Target, a putative pterin-4-alpha-carbinolamine dehydratase from Bacteria: MNTTDLVTKSCTPCQGGIPPMACEIAETYLGNVPGWELQDNATKLKRKFQFENFMGAMAFAQKVGILCETEGHHPDICFGWGYCKIVFQTHKINGLHENDFIMAAKVNEISDQ
Starting binder, an antibody Fv with heavy (H:) and light (L:) chains: VH: QVQLVQSGAEVKKPGSSVKVSCKASGGSLSFNDLSWVRQAPGQGLEWMGWIFTFFGKANYAQKFQGRVIITADESSNTAYMELNSLKSEDTAVYYCAKSKNSVVPVDGKTVNQLRYIWGQGTMVTVSS VL: DIVLTQTPLSLPVSLGDQASISCRSSQSLLNDDGVNLLHWYLQKPGQSPKLLIYKASERISGVPDRFSGSGSGTDFTLKISRVEAEDLGVYFCSQTYNIDSRTFGAGTKLELK

Computed backbone of the complex, before any changes:
Amino acid sequence: MNTTDLVTKSCTPCQGGIPPMACEIAETYLGNVPGWELQDNATKLKRKFQFENFMGAMAFAQKVGILCETEGHHPDICFGWGYCKIVFQTHKINGLHENDFIMAAKVNEISDQ
Amino acid sequence: QVQLVQSGAEVKKPGSSVKVSCKASGGSLSFNDLSWVRQAPGQGLEWMGWIFTFFGKANYAQKFQGRVIITADESSNTAYMELNSLKSEDTAVYYCAKSKNSVVPVDGKTVNQLRYIWGQGTMVTVSS
Amino acid sequence: DIVLTQTPLSLPVSLGDQASISCRSSQSLLNDDGVNLLHWYLQKPGQSPKLLIYKASERISGVPDRFSGSGSGTDFTLKISRVEAEDLGVYFCSQTYNIDSRTFGAGTKLELK
Repeated sequence: MNTTDLVTKSCTPCQGGIPPMACEIAETYLGNVPGWELQDNATKLKRKFQFENFMGAMAFAQKVGILCETEGHHPDICFGWGYCKIVFQTHKINGLHENDFIMAAKVNEISDQ
Repeated sequence: QVQLVQSGAEVKKPGSSVKVSCKASGGSLSFNDLSWVRQAPGQGLEWMGWIFTFFGKANYAQKFQGRVIITADESSNTAYMELNSLKSEDTAVYYCAKSKNSVVPVDGKTVNQLRYIWGQGTMVTVSS
Repeated sequence: DIVLTQTPLSLPVSLGDQASISCRSSQSLLNDDGVNLLHWYLQKPGQSPKLLIYKASERISGVPDRFSGSGSGTDFTLKISRVEAEDLGVYFCSQTYNIDSRTFGAGTKLELK
């Protein structure tokens, strides 16, 4: 388990038929993506970002969307006035995969830097 | 940490223009607006306008409409405020300010909180 | 424009005193989501303003718990339970209810007797 430097990794295709990431392992990865939280028995990875207005939330959603399309790994994005909520999951395995944490790290980079 | 570093103090004559820069370091001019606020000596704070760099949209307070131009250059991570037709009453310290999403400790817990970051200020003196 | 009226304009104190500063808005700052868009700043001599309280009552990380904000609609109060030397300076209330015409109160100078 190497959770360091997630932001430098690229997503890889997830093979179906493998078990989702165990909760203990997901919690180890979580330490490398500040502000994210595990949801639904560690099957989803969620963060809610805050903004002063609707335009900020929409701009962030767009930039995250472009990143996710480039990486081939996509979240659910919900935004409104003053917020943008992003939820990652690997649907093929109904749970979490390293890709989810790689994406969360890259989203943090957009938000923080 | 994100910091906003502004250009140095300027002395200007009435009728001229000034352009103050605000460079973000340790972070980006991002998805929350960047505002310009001024403070005349011994006076309160006066909001001048804001820019949303992602959309290239700037809005100005009515008092400054037609005299102020706020721009940004994402490649250099720098915002600019240009104030034209300077008068003596424009003598002030000019600040840039922006918000940023942060994960911070509060009472032993980590929380998501919108934080505000201000530049150090730029003194502009307009004298005849 | 939304006018913010602060009282008092000058507040002489002794260290250890309780201090209370009022901000009254010419119109309600309570938005449709039940959020009061009134904020409090401290400006020390020679420094830029520092945000202390966001959305009337939310204390910013790193701000001591002796600071508290209260109020709703048009009437807001900032309290300091035990004034310390580092608290001296000018306090401003600010509104972002109208994001295109943000305004500030005139300031309250907290100073030693």

Look at the site first. A strand, R47 to Q50, runs into a loop, F51 to N53, and then a helix carrying M55, A59, Q62 and K63. The chain's end, I110 to Q113, lies close by, as do P34 and G35. So we have greasy patches edged by charge: E52 and D112 are acidic, R47 and K63 basic.

Residues marked H: or L: belong to the binder, numbered sequentially along each chain; unmarked ones are the target's. Every structure and outcome here is a computed prediction, and nothing has been measured. Each design is compared with the parent, the best design so far.

## Design 1: H:G26D/H:K100S

Q: Two heavy-chain loops change. In H1, H:G26 has no steady contact; in H3, the long side chain of H:K100 lies against D112. Could H:G26D/H:K100S weaken the interaction with the target?

A: Yes, it likely weakens it, so the parent stays. Neither new side chain is placed reliably. One plausible reason is charge: serine gives up a positive group beside acidic D112, and the new aspartate adds a negative one to the binder.

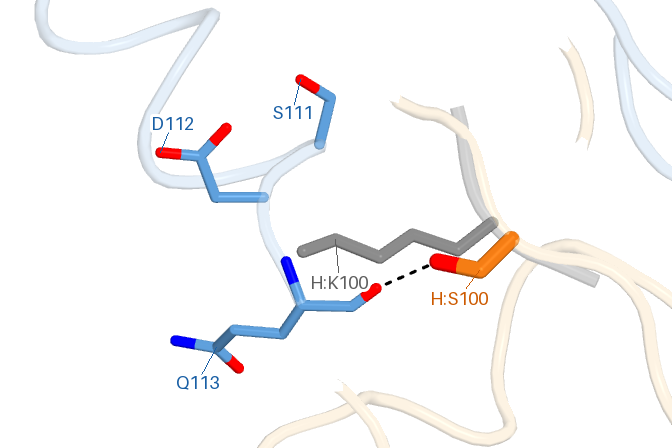
Close-up of H:K100S near S111, D112 and Q113, with the old side chain gray, the new one orange and the target blue. Here and below, any dashes link polar atoms that lie close in one sampled model; a bond that most other predictions lack is treated as absent in the text.

## Design 2: H:F31S/L:R102Q

Q: H:F31 in H1 fills a greasy patch formed by F51, A59, F60, I110 and the carbon chain of K63. L:R102 in L3 makes a salt bridge with E52. Does H:F31S/L:R102Q make the binder stick better to the target?

A: No, the prediction is worse binding, and the parent is kept. The model cannot settle either new side chain. Serine is too small and polar to replace a phenyl ring, and glutamine has no charge to offer E52; the pair doesn't tell us which loss counts more.

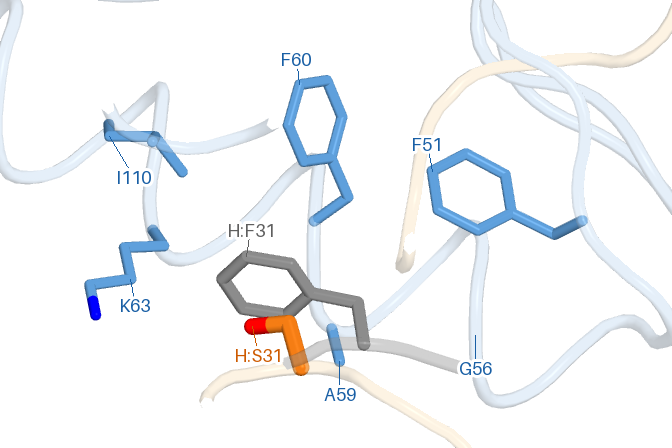
Close-up of H:F31S, laid onto the earlier design's pose, near F51, G56, A59, F60, K63 and I110.

## Design 3: H:N101T/H:N112K

Q: Both residues sit in H3, over the strand. H:N101 packs on F49 and Q50 and hydrogen-bonds to the backbone of Q50; H:N112 hydrogen-bonds to R47. Is H:N101T/H:N112K a favourable change for binding?

A: Unfavourable, by the model's estimate; the parent stands. The new contacts are unresolved. Lysine would bring positive charge towards positive R47, a likely problem, but threonine changed too and its share is unknown.

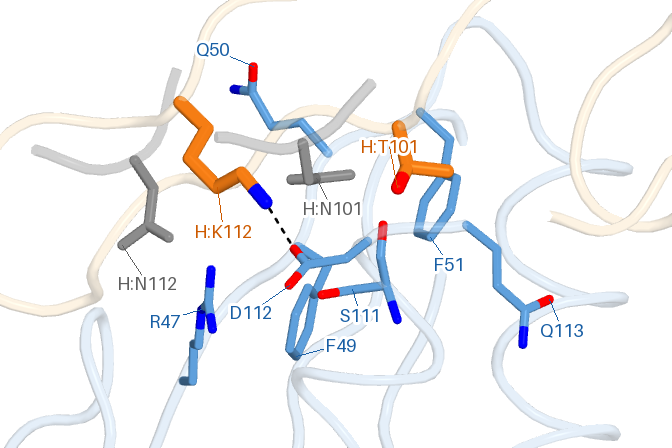
Close-up of H:N101T and H:N112K near R47, F49, Q50, F51, S111, D112 and Q113.

## Design 4: H:N101L/H:Y116D

Q: H:N101 is back with its Q50 hydrogen bond. Further along H3, H:Y116 packs on E52 and hydrogen-bonds to it. In which direction does H:N101L/H:Y116D push binding?

A: Downward, according to the prediction, so the parent remains. Neither replacement has a dependable position. Leucine cannot make the side-chain hydrogen bond, and aspartate would set negative charge near E52; either could explain the drop.

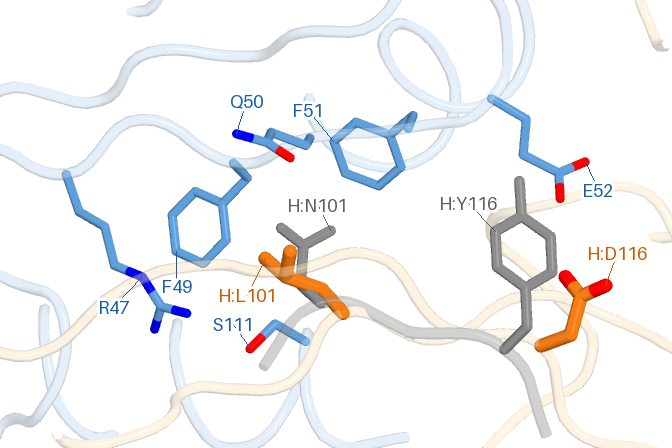
Close-up of H:N101L and H:Y116D near R47, F49, Q50, F51, E52 and S111.

## Design 5: H:N101M/H:N112D

Q: The same two H3 asparagines as in design 3, one serving Q50 and the other R47, now become methionine and aspartate. Could H:N101M/H:N112D weaken the interaction?

A: Yes, weaker binding is expected, and the parent is unchanged. No trustworthy contacts emerge for either. Methionine, like leucine, lacks the polar group that reached Q50's backbone. Aspartate's charge ought to suit R47, so opposite charge alone evidently didn't rescue the pair.

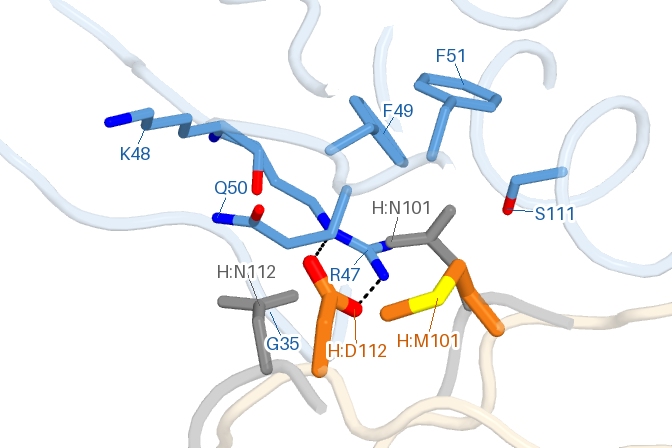
Close-up of H:N101M and H:N112D near G35, R47, K48, F49, Q50, F51 and S111.

## Design 6: H:S99T/H:N112F

Q: H:S99, at the start of H3, packs on E52 and hydrogen-bonds to it. H:N112 again holds R47. Does H:S99T/H:N112F make the binder stick better?

A: No, binding is predicted to get worse; the parent carries on. The new side chains are left without a clear placement. Threonine keeps a hydroxyl, whereas phenylalanine has nothing to hydrogen-bond to R47, so the second substitution is the likelier culprit, though not a proven one.

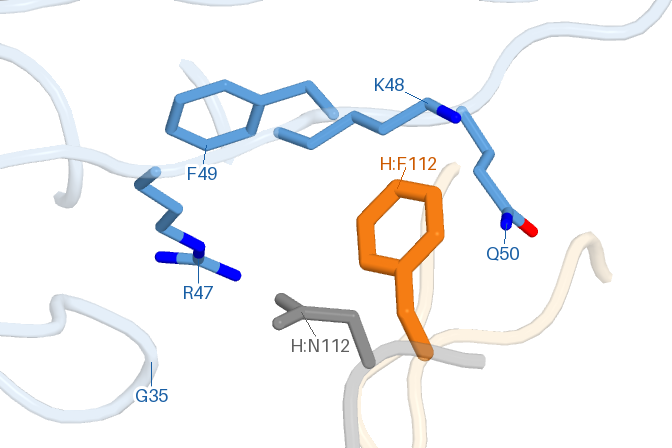
Close-up of H:N112F near G35, R47, K48, F49 and Q50.

## Design 7: H:F52L/H:F55Y

Q: Now H2, over the helix. H:F52 packs on M55 and G56, H:F55 on M55 and A59. Is H:F52L/H:F55Y a favourable change?

A: Favourable, the model predicts, and this design becomes the parent. H:L52 keeps the contacts of the old ring. H:Y55 keeps its own too and adds a hydrogen bond to Q62, a likely benefit of pairing a hydroxyl with a polar neighbour. Elsewhere, H:D33 gains a hydrogen bond to N53 and H:L114 now packs on Q50. The two substitutions were not separated.

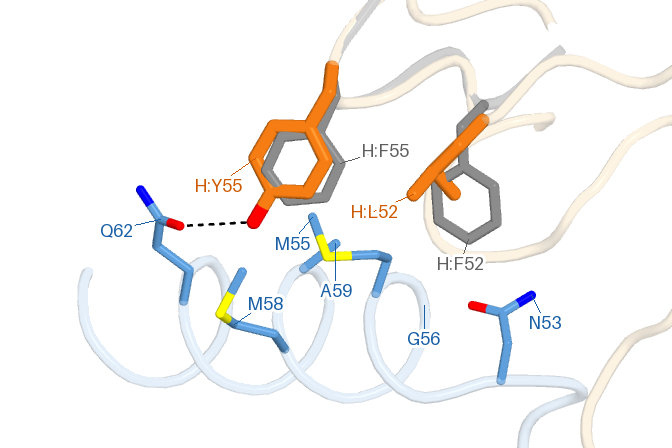
Close-up of H:F55Y and H:F52L near N53, M55, G56, M58, A59 and Q62.

## Design 8: H:Y55K/H:V103D

Q: H:Y55 packs on M55 and A59 and hydrogen-bonds to Q62. H:V103, in H3, nestles against P34 and G35. In which direction does H:Y55K/H:V103D push binding?

A: Sharply downward, by prediction; the parent is retained. Neither new residue can be placed with confidence. Both substitutions put a charge where an uncharged side chain met largely nonpolar surface, which is probably costly.

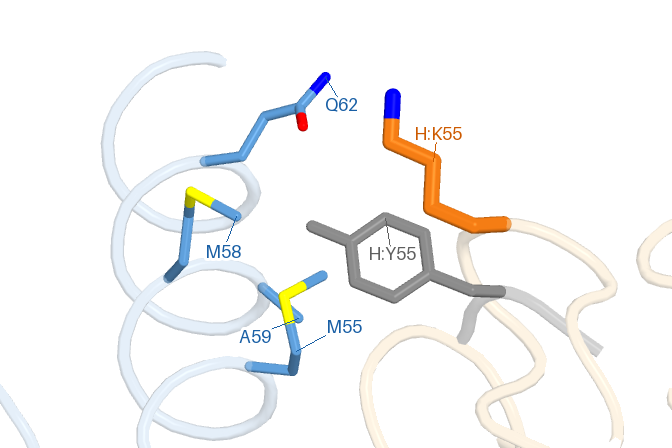
Close-up of H:Y55K near M55, M58, A59 and Q62.

## Design 9: H:S99G/L:Y54P

Q: H:S99 packs on E52 and hydrogen-bonds to it. L:Y54, a light-chain framework residue, only just reaches E52. Could H:S99G/L:Y54P weaken the interaction?

A: Unlikely; it is predicted to stay about the same, and the parent is not replaced. H:G99 still hydrogen-bonds to E52, now through its own backbone, while L:P54 has no steady contact. Around E52, H:Y116 and L:R102 lose their polar contacts but H:N32 gains a hydrogen bond. These exchanges may roughly cancel.

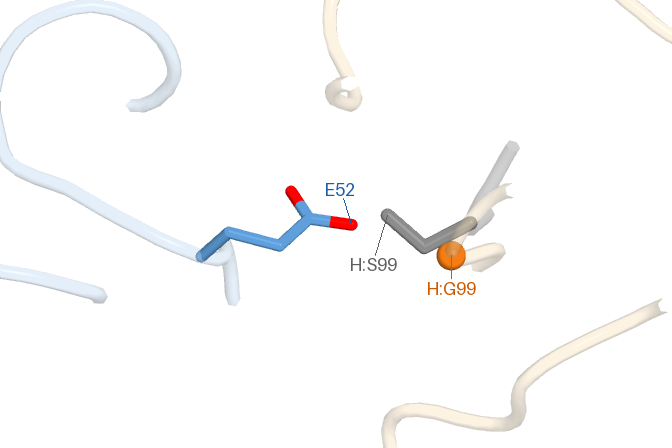
Close-up of H:S99G near E52.

## Design 10: H:L52V/H:N101Y

Q: H:L52 packs on M55 and G56, and H:N101 still holds Q50's backbone. Does H:L52V/H:N101Y make the binder stick better?

A: No, the computed result is worse, so the parent stays. The model offers no firm contacts for either. Valine is shorter than leucine and may fill less space by M55; tyrosine is much bulkier than asparagine and may not fit over the strand.

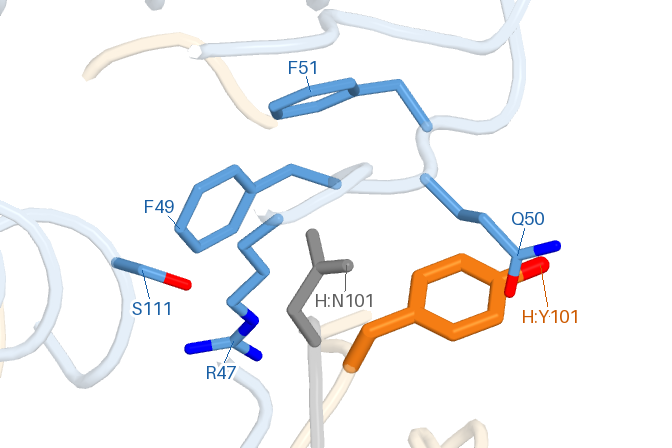
Close-up of H:N101Y near R47, F49, Q50, F51 and S111.

## Design 11: H:Y55F/H:V103F

Q: Here H:Y55 loses only its hydroxyl, the group that can reach Q62, while H:V103, against P34 and G35, grows into a large ring. Is H:Y55F/H:V103F favourable?

A: Unfavourable, and strongly so in the prediction; the parent holds. Both new side chains are poorly defined. Losing the Q62 hydrogen bond may contribute, but phenylalanine served at this position in the starting design, so the bulk at H:103 is a serious suspect.

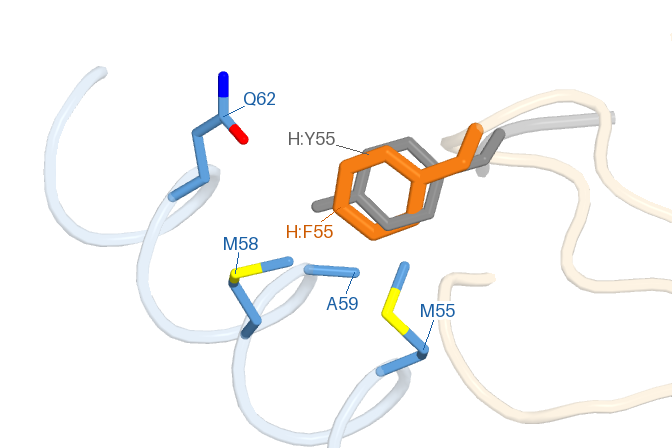
Close-up of H:Y55F near M55, M58, A59 and Q62.

## Design 12: H:K100H/H:N101T

Q: H:K100 makes only slight contact with D112. H:N101 packs on F49 and Q50 and bonds to Q50's backbone; threonine was tried there in design 3, beside a different partner. In which direction does H:K100H/H:N101T push binding?

A: Upward, the model predicts, and we have a new parent. H:T101 reproduces all the asparagine's contacts, plausibly because it is also small and polar. H:H100 lightly touches S111 and D112. The backbones of H:G27 and H:S28 now bond to those of D112 and S111, though H:Y55 loses its bond to Q62. Credit belongs to the pair.

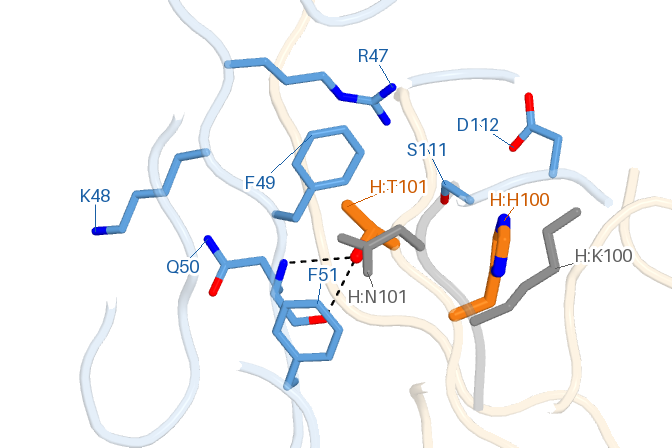
Close-up of H:N101T and H:K100H near R47, K48, F49, Q50, F51, S111 and D112.

## Design 13: H:N32W/H:L114N

Q: H:N32 in H1 packs on F51 and hydrogen-bonds to the backbone of Q50. H:L114 in H3 packs on Q50 and F51. Could H:N32W/H:L114N weaken the interaction?

A: Yes, and by a large margin in the prediction; the parent is kept. Neither newcomer finds a reliable position. Tryptophan is far larger than asparagine, and asparagine is a poor greasy partner for F51. Either change could do harm.

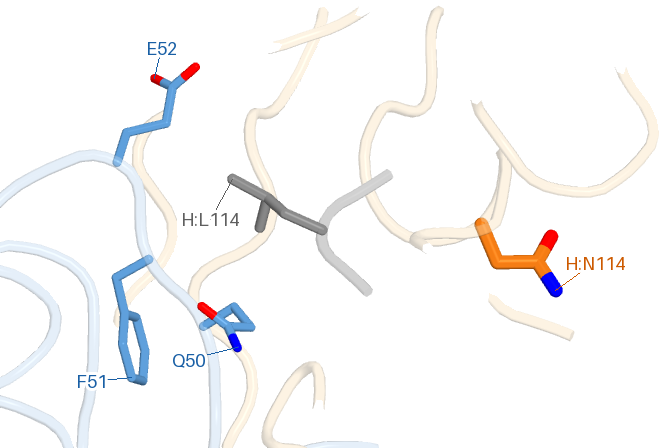
Close-up of H:L114N, laid onto the earlier design's pose, near Q50, F51 and E52.

## Design 14: H:Q113E/H:Y116F

Q: H:Q113, in H3, has no steady contact. H:Y116 packs on E52 and hydrogen-bonds to it. Does H:Q113E/H:Y116F make the binder stick better?

A: Yes, improved binding is predicted, and this is the new parent. H:F116 still packs on E52 without the hydrogen bond, and H:E113 touches nothing steadily. Meanwhile H:Y55 regains its bond to Q62 and packs on M58, while H:S28 no longer packs on Q113. The direct contacts alone don't explain the gain.

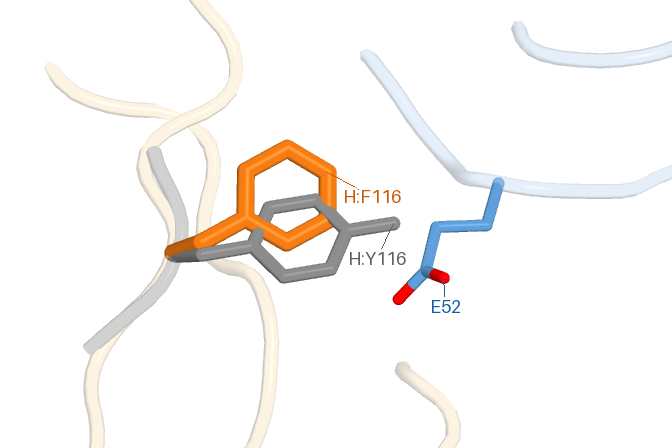
Close-up of H:Y116F near E52.

## Design 15: H:Y55R/L:L37T

Q: H:Y55 packs on M55, M58 and A59 and hydrogen-bonds to Q62. L:L37, in L1, packs on W81. Is H:Y55R/L:L37T favourable?

A: Unfavourable, with a large predicted loss; the parent stays. L:T37 still packs on W81, but H:R55 merely grazes M55 and A59 and loses Q62. A charged, flexible chain is probably a poor stand-in for an aromatic ring here. H:H100 also loses a hydrogen bond to D112.

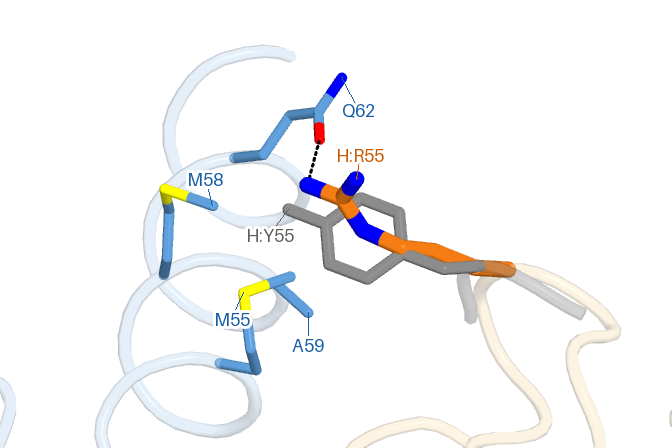
Close-up of H:Y55R near M55, M58, A59 and Q62.

## Design 16: H:A58T/H:P105E/L:E58D/L:I99F

Q: H:A58 in H2, H:P105 in H3 and L:E58 in L2 have no steady contact. L:I99 in L3 only brushes N53. In which direction does H:A58T/H:P105E/L:E58D/L:I99F push binding?

A: Upward, by prediction, and it replaces the parent. L:F99 now packs on N53 and M55, probably because its larger ring covers more surface. The other three still make no steady contact; whether they help is unresolved.

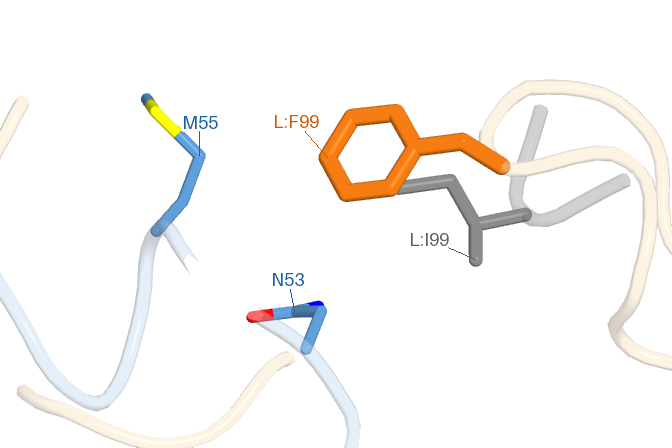
Close-up of L:I99F near N53 and M55.

## The final design

Design 16 is the overall best, predicted to bind far better than the starting binder.

Final binder sequence: VH: QVQLVQSGAEVKKPGSSVKVSCKASGGSLSFNDLSWVRQAPGQGLEWMGWILTFYGKTNYAQKFQGRVIITADESSNTAYMELNSLKSEDTAVYYCAKSHTSVVEVDGKTVNELRFIWGQGTMVTVSS VL: DIVLTQTPLSLPVSLGDQASISCRSSQSLLNDDGVNLLHWYLQKPGQSPKLLIYKASDRISGVPDRFSGSGSGTDFTLKISRVEAEDLGVYFCSQTYNFDSRTFGAGTKLELK

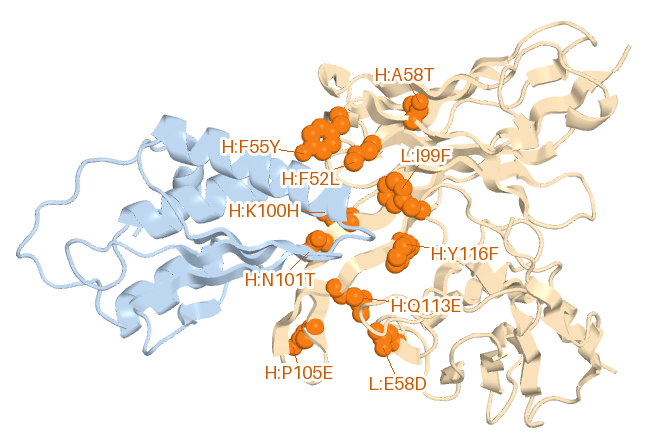
The whole final complex, with the target pale blue, the binder pale orange and the side chains that differ from the start shown as orange spheres.

## What this target wants from a binder

Over the helix, the predictions favor tyrosine at H:55, packing on M55 and A59 and bonding to Q62. Lysine and arginine there came with large losses, always alongside another substitution. Leucine at H:52 suits M55 and G56; valine appeared only in a losing pair.

Over the strand, H:101 favors a small polar residue that reaches Q50's backbone: asparagine or threonine. Leucine, methionine and tyrosine all sat in losing pairs. Keep asparagine at H:112, near R47, since lysine, aspartate and phenylalanine fared no better in theirs.

For the greasy contacts, keep phenylalanine at H:31, leucine at H:114 and valine at H:103, where both a charge and a large ring accompanied big losses. A ring at L:99 looks useful against N53 and M55.

Around E52, an aromatic at H:116 is favored, with or without its hydroxyl, while aspartate is best avoided. Serine at H:99 works, and glycine seems tolerated. Near D112, histidine at H:100 belongs to a winning pair and serine to a losing one. Most of these lessons come from paired substitutions, so hold them as leads to test one at a time.